# Substitutions in an antibody Fv modelled against a nuclear transport factor 2 family protein

Target, a nuclear transport factor 2 family protein from Pseudomonadota (possibly a single domain; residues unprefixed): MDEFNMFAERYVAAWNETDAEARRAAIAALWTQDGAQLNKTLEAHGHQAIETRIVNSHNKWVRDAGYLFRSARNADGHHNTVKFSWEMVRPDDGTVVSVGVDFLLLDEEGRILADYQFIEPSRPART

Starting Fv (heavy chain H:, light chain L:, each numbered sequentially): VH: QVQLQQSGAELVKPGASVKLSCKASGYTFTSRSIYWVKQRPGQGLEWIGEITPSSGSTNFNEKFKSKATLTVDKSSSTAYMQLSSLTSEDSAVYYCTRFFFFLYWGQGTLVTVSA VL: DIQMTQSPASLSVSVGETVTITCRASENIGSFFAWYQQKQGKSPQLLVYAASKLADGVPSRFSGSGSGTQYSLKINSLQSEDFGSYYCQHELKSSWTFGGGTKLEIK

This is the structural model for those sequences.
């Protein structure tokens, strides 16, 4: 039984969630009040900023482009950390069009203090 | 491998106190909160409270706030729950568990309160 | 606080039958939902997480479904080792709440 892969699946589900109230509740359950989501080009601090970040990504890639996010099922962790890979896929045929790694620092209740996201460049979908 | 090992069964008189232990192994003890759960015979699961080992901070179900006291000993990786002013309503099995997903549970400690 | 209403409270069935247990949440909890199995004299064990994903080692005769506020656990072709109690749980917010339980007894 691998609790880290279960965590990664729960994390990724928030990015695929279509119901705004469920998504907002998921963000509050996943991140601490002052938690952060960070990548090379942006920072989101606190639940409202993280919600905006997730909504923008969801609308662009899931709602409009028809992709889904999934865990690569390679999560691991120790102490207060979790690290995992994710994939953005075309659901019809499973084609992977983007991949990334998130490195998370957690509090003792398992909520995210900081999420360092690394997105791989250039994984274009075939057209 | 994560394990939570609980202390043995207790037979106690009404009005007394009892202190239950939950020894953790297989992970960094201060990285996860410990939760305590009560189950009366033939009944469901009731959340009692949680303790954060690094700070000693606690959070309780209001029903148990005056009944239970939670502490930790970081050097032995052990969480404790003291139950006070025992009555027959306190006769139950008590479990410890830890986050995530409550995947790992102690084996339970039976407390019997008998005159 | 999120209330979890589980039904039925008990069920008497025979080996080989198909069983469905339901749980209703008082507000939308999305996929922050789990099922636990507790055999007599044992601690609870995680059965389903994220509403529909089986924990490792759980037989495929178990399946979880639902979203929003309505959730179900189905056991196809019940086996003798499946008797015991089943609890639903929400995983949303910092206060964890279990349903009242369903006791599954051999007829």
């Amino acid at each position: 039984m691998d609790e880290f892969n279960m965590f990664a699946e729960r994390y990724v589900a928030a990015w695929n969630e279509t119901d705004a109230e469920a998504r907002r509740a998921a963000i509050a359950a996943l991140w601490t009040q002052d938690g952060a989501q960070l990548n090379k080009t942006l920072e989101a601090h606190g639940h409202q900023a993280i919600e905006t970040r997730i909504v923008n990504s969801h609308n662009k890639w899931v709602r409009d482009a028809g992709y889904l996010f999934r865990s690569a099922r390679n999560a691991d962790g120790h102490h207060n950390t979790v690290k995992f890979s994710w994939e953005m896929v075309r659901p019809d045929d499973g084609t992977v069009v983007s991949v990334g790694v998130d490195f998370l620092l957690l509090d003792e209740e398992g909520r995210i203090l900081a999420d360092y996201q690394f997105i791989e460049p250039s994984r274009p979908a075939r057209t | 491998q994560v394990q939570l090992q609980q202390s043995g069964a207790e037979l106690v008189k009404p009005g007394a106190s009892v202190k239950l232990s939950c020894k953790a192994s297989g992970y960094t003890f201060t990285s996860r909160s410990i939760y305590w759960v009560k189950q009366r015979p033939g009944q469901g699961l009731e959340w009692i409270g949680e303790i954060t080992p690094s700070s000693g901070s606690t959070n309780f179900n209001e029903k148990f706030k005056s009944k239970a006291t939670l502490t930790v000993d970081k050097s032995s990786s052990t969480a404790y729950m003291q139950l006070s002013s025992l009555t027959s309503e306190d006769s139950a099995v008590y479990y410890c568990t830890r986050f995530f997903f409550f995947l790992y549970w102690g084996q339970g400690t039976l407390v019997t309160v008998s005159a | 606080d999120i209330q979890m209403t589980q039904s039925p409270a008990s069920l008497s069935v025979s080996v080989g039958e198909t069983v469905t247990i339901t749980c209703r949440a008082s507000e939308n909890i999305g996929s922050f939902f789990a099922w636990y199995q507790q055999k007599q004299g044992k601690s609870p064990q995680l059965l389903v997480y994220a509403a529909s994903k089986l924990a490792d080692g759980v037989p495929s005769r178990f399946s979880g479904s639902g979203s929003g506020t309505q959730y179900s656990l189905k056991i196809n072709s019940l086996q003798s080792e499946d008797f015991g109690s089943y609890y639903c749980q929400h995983e949303l917010k910092s206060s964890w709440t279990f349903g009242g339980g369903t006791k599954l007894e051999i007829k």

All structures and binding effects were predicted computationally, and none was measured.

## 1. H:Ser31Arg/H:Ser33Tyr

The H:Ser31Arg/H:Ser33Tyr mutant's predicted affinity decreased sharply. In the starting CDR-H1, H:Ser31 lay against His79, and H:Ser33 formed a main-chain hydrogen bond with Glu108. The larger side chains may have crowded these target loops, but the mutant could not be placed reliably, leaving the cause unresolved.

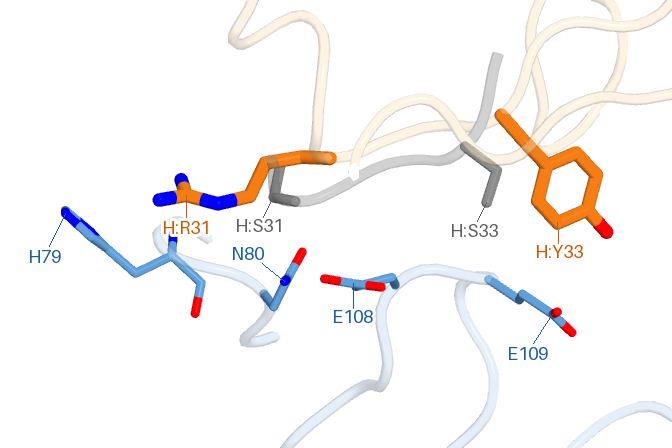
H:Ser31Arg and H:Ser33Tyr near His79, Asn80, Glu108 and Glu109, with old side chains gray, new ones orange and target residues blue. Here and below, any dashes link polar atoms that lie close in one sampled model; only those that persist from model to model count as bonds in the text.

## 2. H:Thr52Asn/H:Phe99Trp

When the binder carried H:Thr52Asn/H:Phe99Trp, its computed affinity fell. H:Asn52 preserved the CDR-H2 contact with Glu108. In CDR-H3, H:Phe99 had rested on Glu109 and Gly110, whereas tryptophan only grazed them and Arg10, suggesting that the larger ring fitted poorly. CDR-H1 also lost its contacts with His79, although H:Arg32 gained a salt bridge to Glu3.

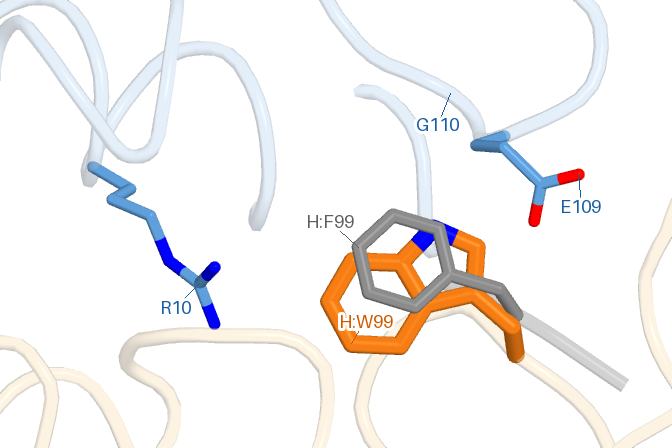
H:Phe99Trp with Arg10, Glu109 and Gly110.

## 3. H:Tyr104Leu/L:Gly30Phe/L:Phe32Leu/L:Glu91Arg

Relative to the baseline, still the starting design, H:Tyr104Leu/L:Gly30Phe/L:Phe32Leu/L:Glu91Arg greatly lowered predicted affinity. No dependable binding geometry emerged. H:Tyr104 and L:Gly30 had been peripheral, but L:Phe32 in CDR-L1 had covered Arg10, Ala26, Ala29 and Leu30, and L:Glu91 in CDR-L3 had formed a salt bridge with Arg10. Shrinking the former and reversing the latter's charge were both plausible causes.

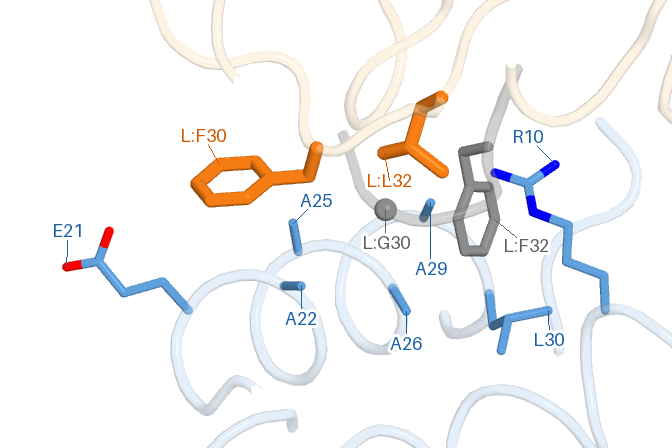
L:Phe32Leu and L:Gly30Phe with Arg10, Ala22, Ala26, Ala29 and Leu30.

## 4. H:Ser31Arg/H:Ser54Ala/L:Ile29Val/L:Ser31Ala

With H:Ser31Arg/H:Ser54Ala/L:Ile29Val/L:Ser31Ala in place, modelled binding was stronger, and this mutant became the baseline. H:Arg31 hydrogen-bonded to His79 and reached Asn80, while H:Ala54 replaced hydrogen bonds to Glu108 with simple packing. The light-chain positions made little or no contact. H:Arg32 exchanged its bond to the His79 backbone for a salt bridge with Glu3, and the H:Thr28–His79 and H:Ser33–Glu108 interactions were lost.

The longer reach of H:Arg31 may have helped. Its acceptance here pointed to H:Ser33Tyr as the likelier problem in mutant 1.

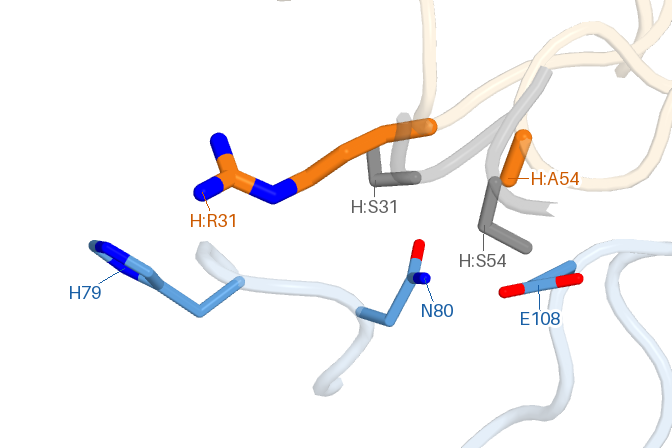
H:Ser31Arg and H:Ser54Ala with His79, Asn80 and Glu108.

## 5. H:Arg32Leu/H:Phe99Tyr

For H:Arg32Leu/H:Phe99Tyr, the prediction amounted to a setback. H:Arg32 had made a salt bridge with Glu3 and a hydrogen bond with Asn80; leucine could form neither and merely brushed Glu108. Because H:Tyr99 remained against Gly110, the missing polar interactions were the more likely explanation.

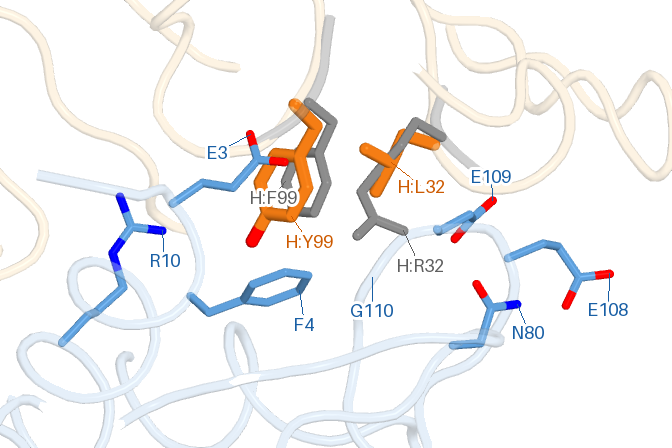
H:Phe99Tyr and H:Arg32Leu with Glu3, Asn80, Glu108 and Gly110.

## 6. H:Ser33Arg/L:Leu92Ile

The predicted effect of H:Ser33Arg/L:Leu92Ile on affinity was beneficial, and both substitutions were retained. H:Ser33 had scarcely reached Glu108 and Glu109, whereas arginine lay along Glu109 and hydrogen-bonded to its backbone. L:Ile92 touched Ala25 less than leucine had, so the gain probably arose in the heavy chain. A flexible cation appeared to suit this acidic loop, and size alone seemed not to explain the earlier tyrosine result.

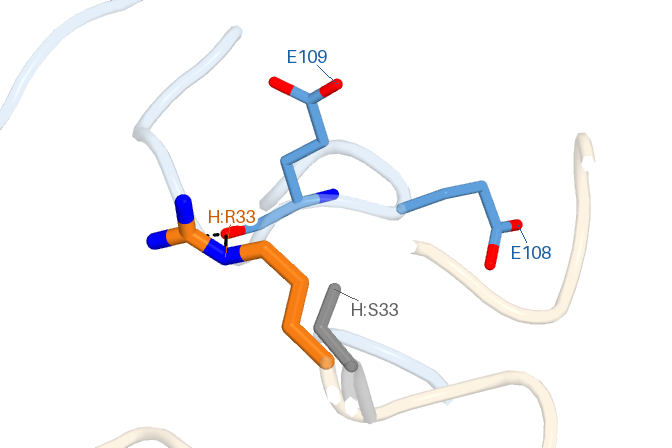
H:Ser33Arg with Glu108 and Glu109.

## 7. H:Arg32Tyr/L:Phe32Ala

The H:Arg32Tyr/L:Phe32Ala mutant's computed affinity decreased markedly. H:Tyr32 hydrogen-bonded to Asn80 but could not replace the salt bridge to Glu3. L:Ala32 retained only a marginal contact with Ala29 on the largely nonpolar helical patch that phenylalanine had covered. The Fv shifted, and H:Arg33 traded its Glu109 backbone bond for a salt bridge to Glu108. Removing an anchor from each chain probably unsettled the interface.

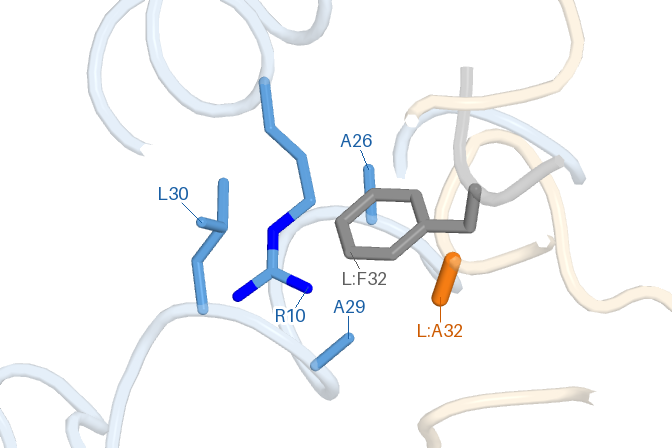
L:Phe32Ala with Arg10, Ala26, Ala29 and Leu30.

## 8. H:Ser57Lys/L:Ser95Pro

Once the binder carried H:Ser57Lys/L:Ser95Pro, its predicted affinity rose, establishing a new baseline. In CDR-H2, H:Ser57 had hardly touched Glu109, but lysine packed against it and formed a salt bridge, again matching the loop's negative charge. L:Pro95, like serine, made no persistent contact, though an indirect effect on CDR-L3 remained possible. L:Ile92 gained contact with Ala26, and H:Phe100 lost Gly110.

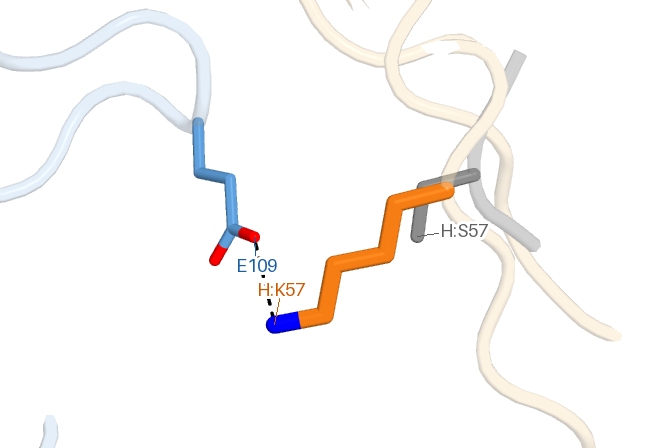
H:Ser57Lys with Glu109.

## 9. H:Ser55Ala/H:Phe100Tyr

H:Ser55Ala/H:Phe100Tyr kept modelled affinity near baseline and was not adopted. H:Ala55 gave up only a faint contact with Glu108. H:Tyr100 stayed against Glu3 and Phe7 but lost Phe4 and Leu106, while H:Arg33 no longer packed against Glu109. These contacts were apparently dispensable, or their loss was offset.

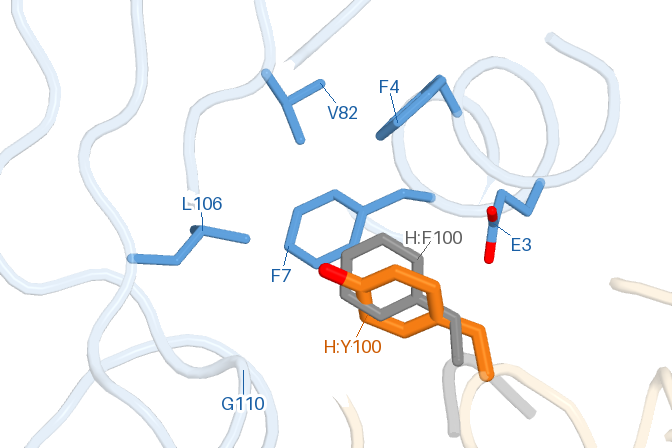
H:Phe100Tyr with Glu3, Phe4, Phe7 and Leu106.

## 10. H:Arg33Gly/L:Tyr49Arg

With H:Arg33Gly/L:Tyr49Arg in place, predicted binding was much weaker than at baseline. Glycine abolished both the packing and the backbone hydrogen bond that H:Arg33 had made with Glu109. The framework residue L:Tyr49 had lain on Met6 and Glu9; arginine kept Met6 and formed a salt bridge with Glu9, but sat close to Arg73. That repulsion and the loss of H:Arg33 may together have outweighed the new ion pair.

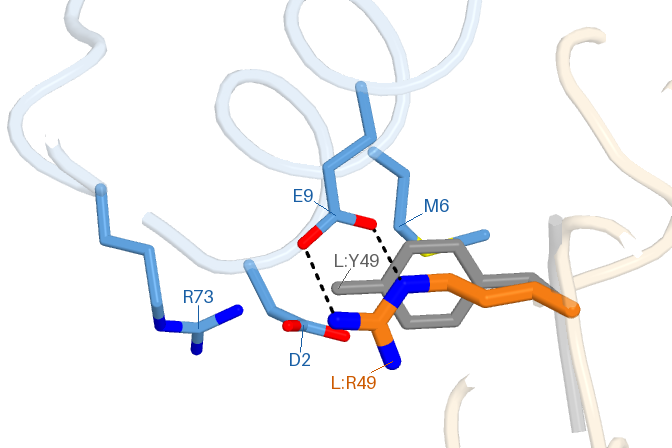
L:Tyr49Arg with Asp2, Met6, Glu9 and Arg73.

## 11. H:Thr30Pro/H:Arg32Gly/L:Phe32Asn/L:Lys53Pro

For H:Thr30Pro/H:Arg32Gly/L:Phe32Asn/L:Lys53Pro, the computed result was a major setback. H:Gly32 lost the Glu3 salt bridge, and polar L:Asn32 disengaged from the helical patch, while L:Pro53 maintained contact with Glu9. As the Fv moved, H:Pro30 met Asn80, Leu106 and Gly110, and H:Gly32 formed a main-chain bond with Glu108, but H:Arg31 left His79 and Asn80. The new contacts apparently could not replace the two anchors also removed in mutant 7.

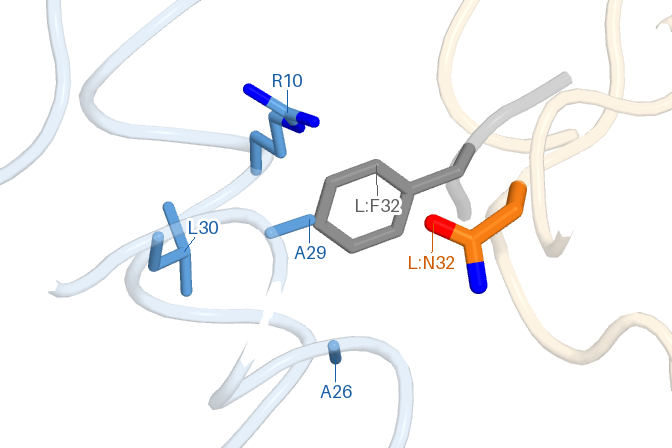
L:Phe32Asn with Arg10, Ala26, Ala29 and Leu30.

## 12. H:Arg98His/L:Glu91Tyr

The expected effect of H:Arg98His/L:Glu91Tyr on affinity was strongly detrimental. At baseline, H:Arg98 in CDR-H3 had paired with Glu3, and L:Glu91 with Arg10. Largely uncharged replacements would be unlikely to sustain either salt bridge, although the modelled complex was too uncertain to show their contacts.

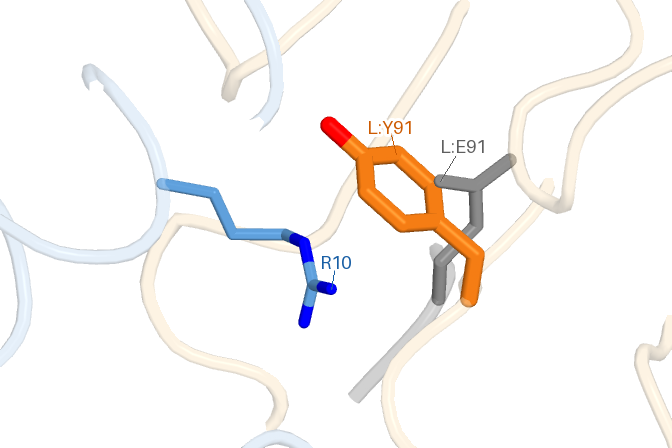
L:Glu91Tyr with Arg10.

## 13. H:Phe100Pro/L:Lys53Phe

The H:Phe100Pro/L:Lys53Phe mutant's predicted affinity increased, and it became the baseline. H:Pro100 relinquished Phe4 and Leu106, kept Glu3 and Phe7, and added Met6. Around it, H:Arg32 reached Phe7 and H:Phe99 gained Phe7 and Arg10, while H:Phe101 left Phe7. The compact proline may have let CDR-H3 settle differently on the N-terminal helix.

In CDR-L2, L:Phe53 retained Glu9 and added packing against Arg73, a better partner for an aromatic ring than for lysine; L:Tyr49 lost Glu9. Either substitution could have supplied the gain.

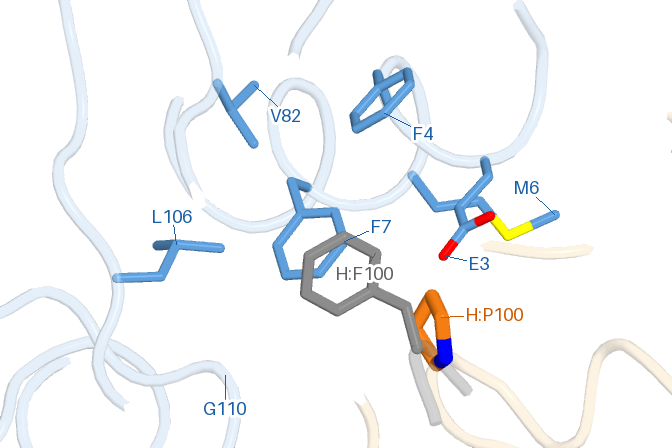
H:Phe100Pro with Glu3, Phe4, Met6, Phe7 and Leu106.

## 14. L:Tyr49Ile/L:Asp56Ser

When the binder carried L:Tyr49Ile/L:Asp56Ser, its modelled affinity fell. L:Ile49 kept Met6 but lacked the hydroxyl through which tyrosine had hydrogen-bonded to Asp2 and Arg73. L:Ser56 removed a like-charge pairing with Asp2, along with most of the packing there. The recently gained contacts of H:Arg32 and H:Phe99 also disappeared. Any electrostatic relief seemed insufficient to offset these losses.

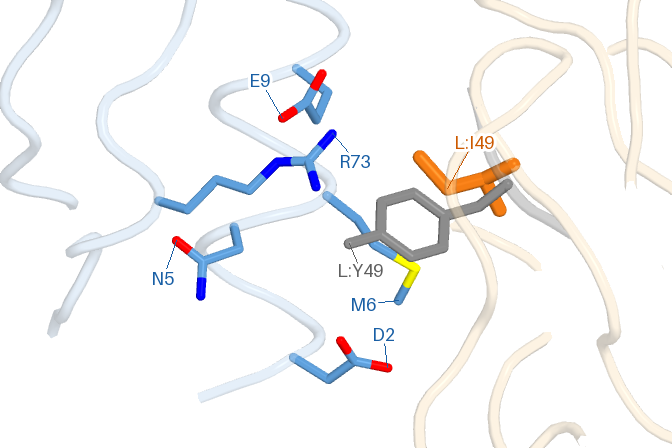
L:Tyr49Ile with Asp2, Met6 and Arg73.

## Final design and target preferences

Mutant 13 was the best design, combining the substitutions of mutants 4, 6, 8 and 13. Its interface was modelled with confidence, and its predicted binding was far stronger than that of the starting Fv.

Final sequence: VH: QVQLQQSGAELVKPGASVKLSCKASGYTFTRRRIYWVKQRPGQGLEWIGEITPASGKTNFNEKFKSKATLTVDKSSSTAYMQLSSLTSEDSAVYYCTRFPFFLYWGQGTLVTVSA VL: DIQMTQSPASLSVSVGETVTITCRASENVGAFFAWYQQKQGKSPQLLVYAASFLADGVPSRFSGSGSGTQYSLKINSLQSEDFGSYYCQHEIKSPWTFGGGTKLEIK

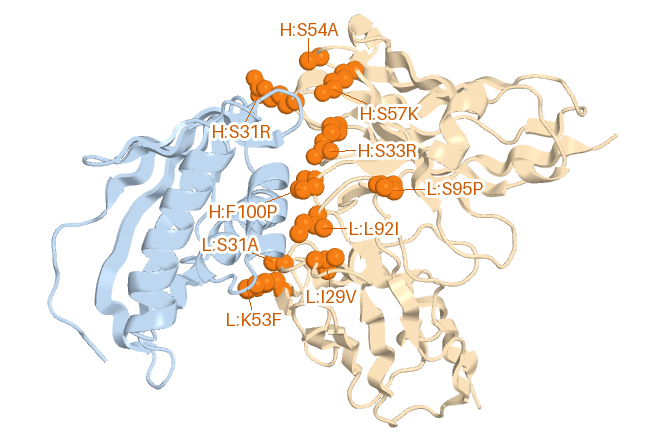
The final complex, with the target pale blue, the binder pale orange and side chains differing from the start as orange spheres.

The predictions favored complementary charges along the N-terminal helix: H:Arg32 and H:Arg98 at Glu3, and L:Glu91 at Arg10. Between these, Met6 and Phe7 suited nonpolar CDR-H3 residues at H:99 to H:101, with proline accepted at H:100. The patch around Ala26, Ala29 and Leu30 favored the aromatic ring of L:Phe32. L:Tyr49 combined packing on Met6 with hydrogen bonding, alongside L:Phe53 at Glu9 and Arg73. The target's loops suited long basic side chains, with H:Arg31 at His79 and Asn80, and H:Arg33 and H:Lys57 at Glu109.

The predictions disfavored mutants that removed the charges facing Glu3 or Arg10, shrank L:Phe32, replaced L:Tyr49, or placed tyrosine or glycine at H:33 or tryptophan at H:99. Because every mutant combined substitutions, these preferences for individual positions remained inferences.